Client: The target is a non-specific lipid-transfer protein from the walnut family: MERKTNLMAFGLMMMLLILSATTARADLCQDALKSLMPCFAFLTGFSPPPPNAGCCQGAQDVLNKATTSADRKALCVCFKNVIGQGGILPDRAEQLPELCNVKTPVPIRSDVDCDKL

The starting binder is a nanobody: DVQLVESGGGLVQPGGSLRLSCVASGFYFFVFVMGWVRQAPGKGLEWVSDILYDGTTYYADSVKGRFAISRDNAKNTLYLQMNRLKPEDTAVYYCARHSAIREKSRLETIYIAGQGTQVTVSS

Backbone model:
Amino acid sequence: MERKTNLMAFGLMMMLLILSATTARADLCQDALKSLMPCFAFLTGFSPPPPNAGCCQGAQDVLNKATTSADRKALCVCFKNVIGQGGILPDRAEQLPELCNVKTPVPIRSDVDCDKL
Amino acid sequence: DVQLVESGGGLVQPGGSLRLSCVASGFYFFVFVMGWVRQAPGKGLEWVSDILYDGTTYYADSVKGRFAISRDNAKNTLYLQMNRLKPEDTAVYYCARHSAIREKSRLETIYIAGQGTQVTVSS
């Protein structure tokens, strides 16, 4: 009787841990995209270069959030997904660090291997 | 999966008002330019309005001053307030998500996934 109950409780606990970790990664991605919101006119092609000062400050803020290797990998996957959804122009995403004079360890490219970060 | 669910349509008399809603899921809503398009009976798609992630709005000349687009990024919801409705506003209204634009055609860059909501303006 108790063996079956313990197995179900273990399975539920493992699901909750997986869900919690997934939520933490999604929160990091959403926070980074919110910081980059002043860049979206430039990134979507709705306005011409260059990105504005608010955009470049947001890019710097994203750097400050990427404190661990796990953070950098999560942001890499986040940016690839947004590019893959077709919401932003890949070439503008690649140009952004240079245009803002920001040295980021998280590449903003669709062809990046996020596991190599 | 990308989902766009329109609601708020109905039958209304000329001069009346309606508020359309579109609940979005399956993508990062606040990154995208969102908009409304409509299709009158027997006609092609007509662009109505766009709203950028920063709240900047654009309108077709036929609706300017009567319609107001808005968004709630926390609720992943797009709105269209329609005032002083005319019989020529009768159409199915669709919520649209824009892809990134390099070319200038708004209708070439939209994605429609919902069934739309019918607006009928009649005496």

Where do they meet?

Consultant: The target offers a helical surface including Leu33, Met37, Phe40 and Val82, beside loops carrying Phe46 and Gly86 through Leu89. All structures and binding outcomes here are predicted from models, not measured. Numbering is sequential along each chain, rather than by antibody convention, and mutations are always the binder's.

Client: What does F30I do? Binder Phe30 lies against target Gln30, Leu33, Lys34 and Phe40.

Consultant: This candidate scores above the start and becomes the incumbent, the design to build on. Ile30 keeps target Leu33 and Lys34 and trades the others for Met37. A compact, branched side chain may fit this helix better.

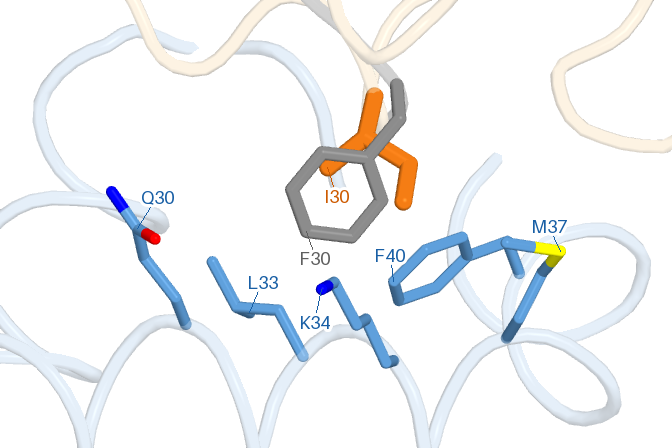
F30I, old side chain gray and new orange, with target Gln30, Leu33, Lys34, Met37 and Phe40 in blue. Dashes in these pictures mark polar contacts in a single prediction; the text goes by what most predictions agree on, which may be fewer bonds.

Client: And Y53S? The tyrosine touches target Phe40 and Ala41, hydrogen-bonding to the latter's backbone.

Consultant: It scores far above the incumbent and is carried forward with F30I. Ser53 rests on target Met37, while binder Ile30, Val31 and Tyr58 gain target Phe40, Ile88 and Phe46, respectively. Removing bulk probably lets the surrounding residues settle, outweighing the lost hydrogen bond.

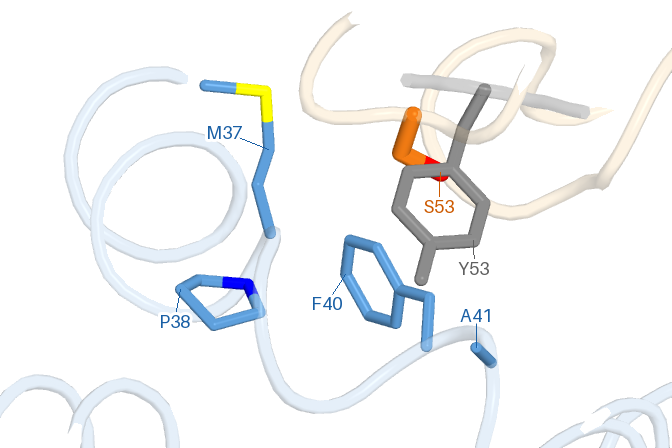
Y53S beside target Met37, Pro38, Phe40 and Ala41.

Client: What about I101R, where the isoleucine only grazes target Leu89?

Consultant: The two score about level, so the incumbent stays. Arginine makes the same glancing contact, suggesting this side chain contributes little.

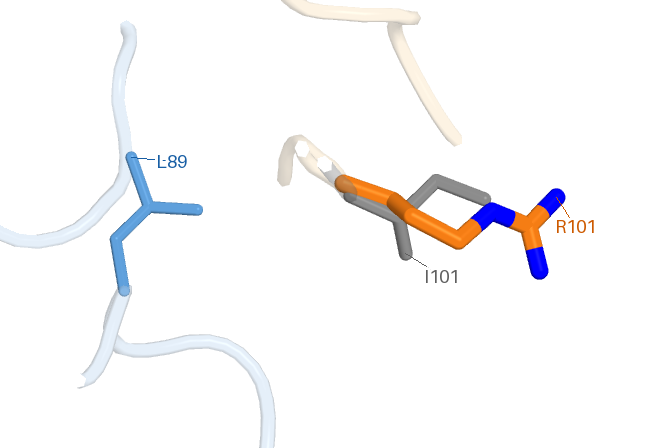
I101R near target Leu89.

Client: How does S53I fare, replacing the serine on target Met37?

Consultant: Far below the incumbent. Isoleucine touches target Met37 and Phe40, but the contacts that binder Ile30, Val31 and Tyr58 gain with serine disappear. Its bulk seems to shift the neighboring packing.

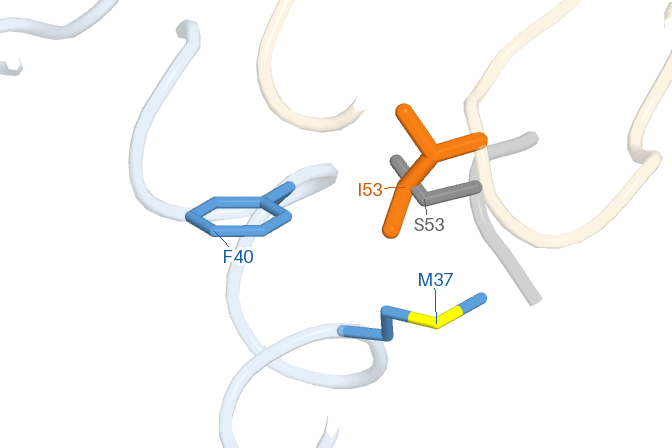
S53I with target Met37 and Phe40.

Client: Binder Val31 sits against target Phe40 and Ile88. What happens with V31Y?

Consultant: That candidate scores far below, and its pose is too uncertain to assign contacts. Tyrosine may simply be too large for the space between those hydrophobic residues.

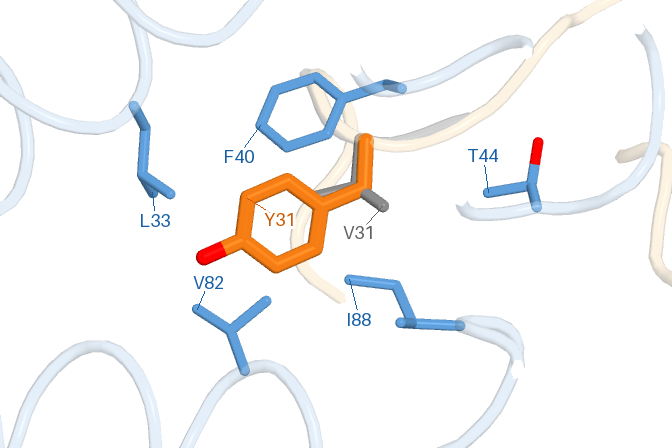
V31Y overlaid on the earlier design's pose, among target Leu33, Phe40, Thr44, Val82 and Ile88.

Client: And D50T? The aspartate hardly reaches target Phe46.

Consultant: It roughly ties the incumbent and is not kept. Threonine makes fuller contact with that ring, but binder Tyr58 loses it. Gains and losses across the interface may cancel.

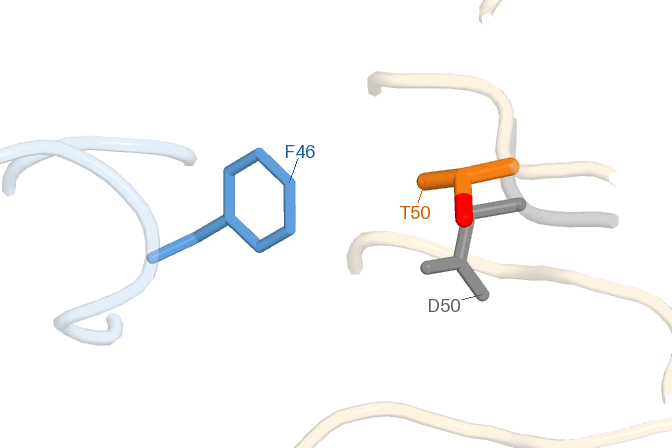
D50T next to target Phe46.

Client: What if S53R replaces the serine touching target Met37?

Consultant: It falls far below the incumbent, with no reliable pose. A long, charged side chain is plausibly hard to accommodate against this nonpolar patch.

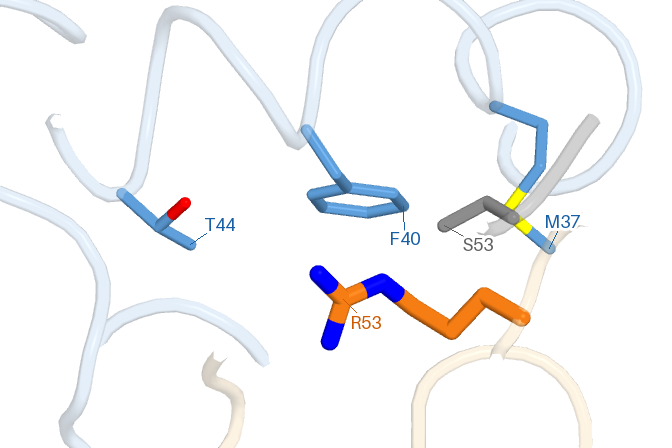
S53R with target Met37, Phe40 and Thr44.

Client: Consider I30Y+A100Y. Binder Ile30 contacts target Leu33, Lys34, Met37 and Phe40, while binder Ala100 skims target Thr44, Gly45, Gly87 and Leu89.

Consultant: The pair scores far below. Tyr30 keeps the same partners, and Tyr100 presses against target Thr44, Gly45 and Phe46. Either ring could crowd the interface, but their effects cannot be separated.

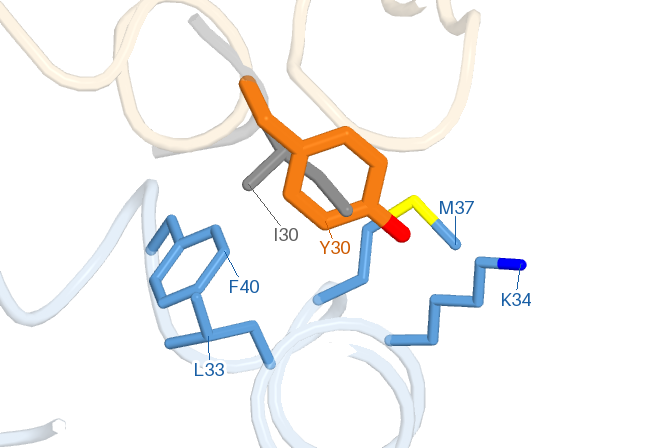
I30Y against target Leu33, Lys34, Met37 and Phe40.

Client: What of Y28K? That tyrosine spans target Leu33, Asn81, Val82 and Gln85.

Consultant: Lysine puts the candidate far below the incumbent. No dependable pose emerges, but a flexible, charged chain is probably a poor substitute for a broad aromatic surface.

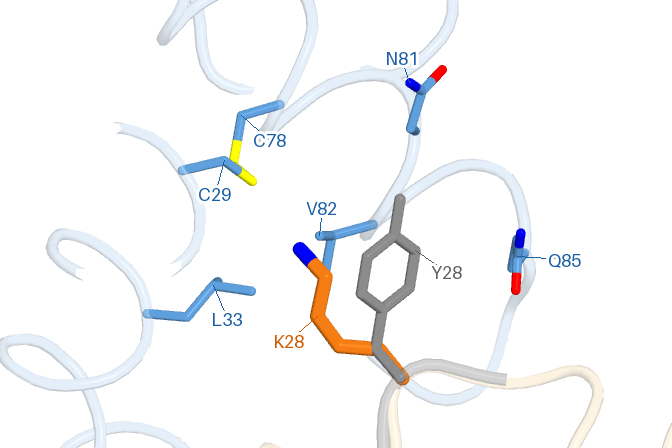
Y28K overlaid on the earlier design's pose, with target Cys29, Leu33, Cys78, Asn81, Val82 and Gln85.

Client: Binder Val33 leans on target Phe46. How does V33L compare?

Consultant: It scores below the incumbent. Leucine still touches that ring, while binder Tyr58 loses it. D50T shares this loss without a penalty, so the contacts alone do not explain the drop.

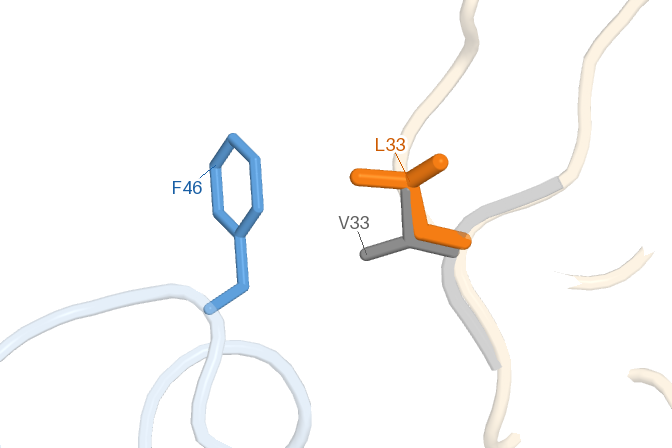
V33L beside target Phe46.

Client: And I30K, at the isoleucine covering target Leu33, Lys34, Met37 and Phe40?

Consultant: The result is far below. Lysine hydrogen-bonds to target Gln30 but retains only Met37 of those partners. Lost hydrophobic packing is the likely cost, perhaps compounded by positive charge near target Lys34.

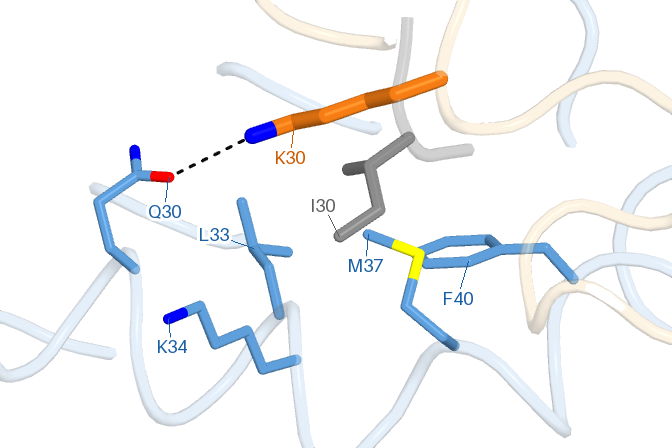
I30K among target Gln30, Leu33, Lys34, Met37 and Phe40.

Client: What about F27T+D50L? Binder Phe27 brushes target Gln85, and binder Asp50 brushes target Phe46.

Consultant: Together they score far below the incumbent. Thr27 remains marginal, Leu50 meets target Phe46, and binder Tyr58 and Leu107 lose target Phe46 and Leu89, respectively. Phe27 might support its own loop, but neither mutation is isolated.

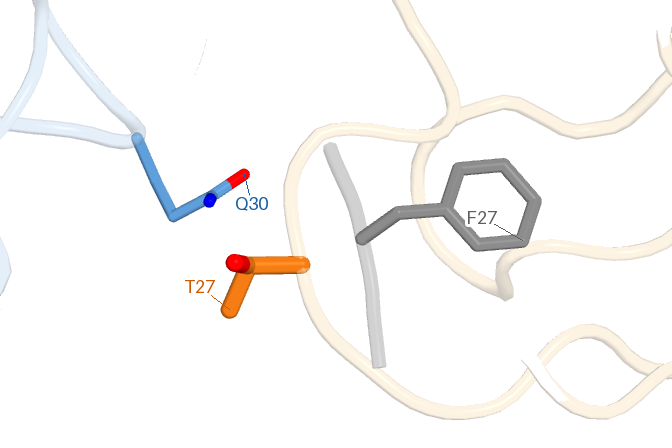
F27T near target Gln30, with the old binder superimposed on the new pose.

Client: Take A100V. The alanine lightly touches target Thr44, Gly45, Gly87 and Leu89.

Consultant: This one comes in below the incumbent. Valine settles against target Gly45, and its branching may be awkward so close to the target's backbone.

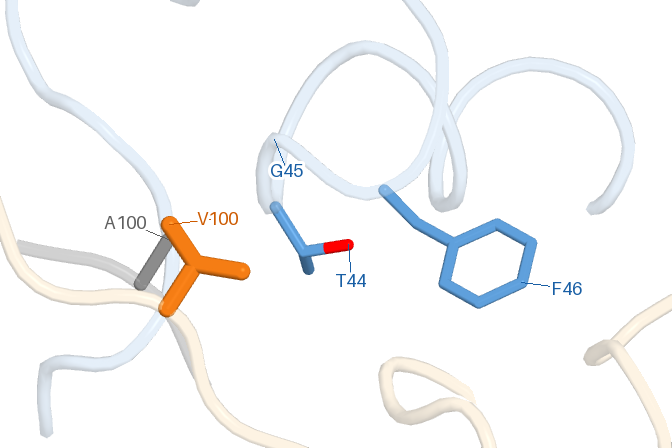
A100V with target Thr44, Gly45 and Phe46.

Client: How does S53L do, in place of the serine against target Met37?

Consultant: It scores far below. Leucine contacts target Phe40 instead, and binder Val31 shifts from target Ile88 to Val82. As with the other large residues here, size is the likely problem.

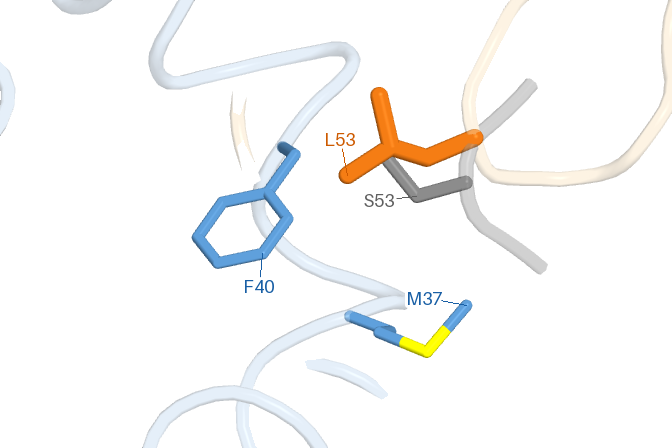
S53L beside target Met37 and Phe40.

Client: What about D50N+L107S? Binder Asp50 grazes target Phe46, and binder Leu107 lies on target Gly45 and Leu89.

Consultant: That pair scores below the incumbent and is not kept. Neither new residue stays in touch with the target. Losing leucine's hydrophobic packing could explain it, though the effects are not separated.

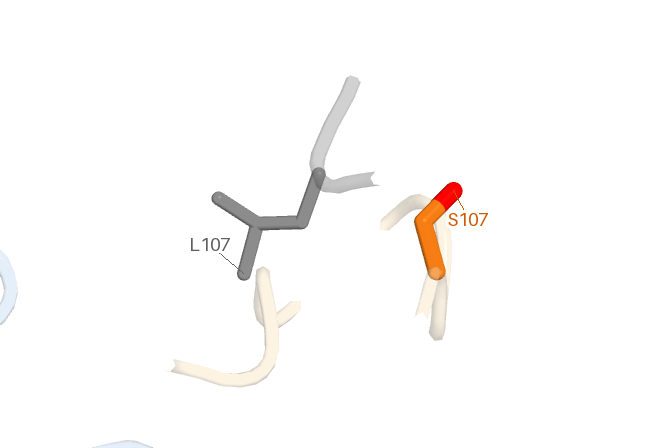
L107S, with the old binder superimposed on the new pose and no target residue near enough to draw.

Client: And S53A+Y111D? Binder Ser53 touches target Met37, while binder Tyr111 has no persistent target contact.

Consultant: The candidate scores above the incumbent, and both mutations are kept. Ala53 meets target Phe40, and Asp111 has no lasting target partner. Binder Tyr28 gains target Cys29, and binder Val31 exchanges target Ile88 for Leu33 and Val82, although binder Arg102 loses its salt bridge to target Asp91. Alanine fits the apparent preference for a small residue, but either mutation could be responsible.

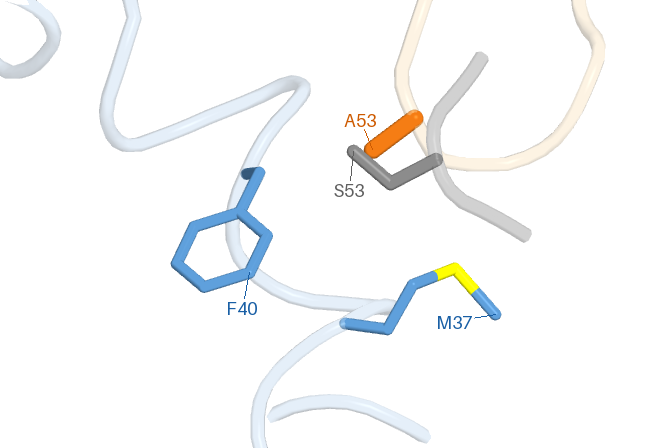
S53A with target Met37 and Phe40.

Client: Which design leads overall?

Consultant: F30I+Y53A+Y111D, which scores far above the start and has a confidently predicted interface: DVQLVESGGGLVQPGGSLRLSCVASGFYFIVFVMGWVRQAPGKGLEWVSDILADGTTYYADSVKGRFAISRDNAKNTLYLQMNRLKPEDTAVYYCARHSAIREKSRLETIDIAGQGTQVTVSS

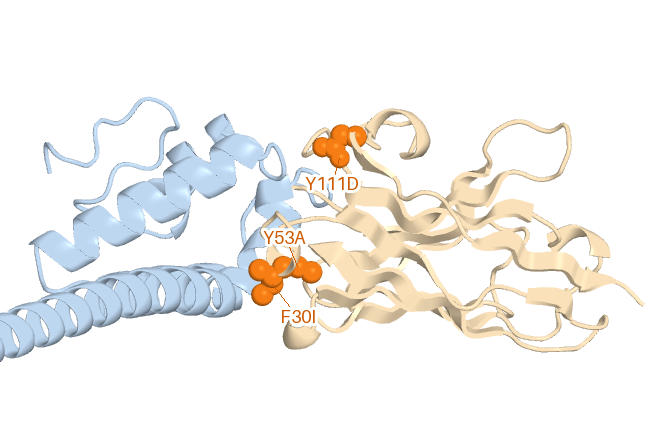
The final complex, target pale blue and binder pale orange, with side chains differing from the start as orange spheres.

Client: What does this target want from a binder?

Consultant: The predictions favor closely fitted hydrophobic packing. On the binder, that means aromatic Tyr28 and compact, branched Ile30 and Val31 against the target's helices, with a small serine or alanine at 53. Binder Val33 and Leu52 cover target Phe46, and binder Phe32 lies along target Gln85 to Gly87. The binder's small Ala100 touches target Ile88 and Leu89 and forms a backbone hydrogen bond with target Gly86. The predictions disfavor large residues at 53, tyrosine at 31, extra bulk at 33 or 100, and lysine at 28 or 30.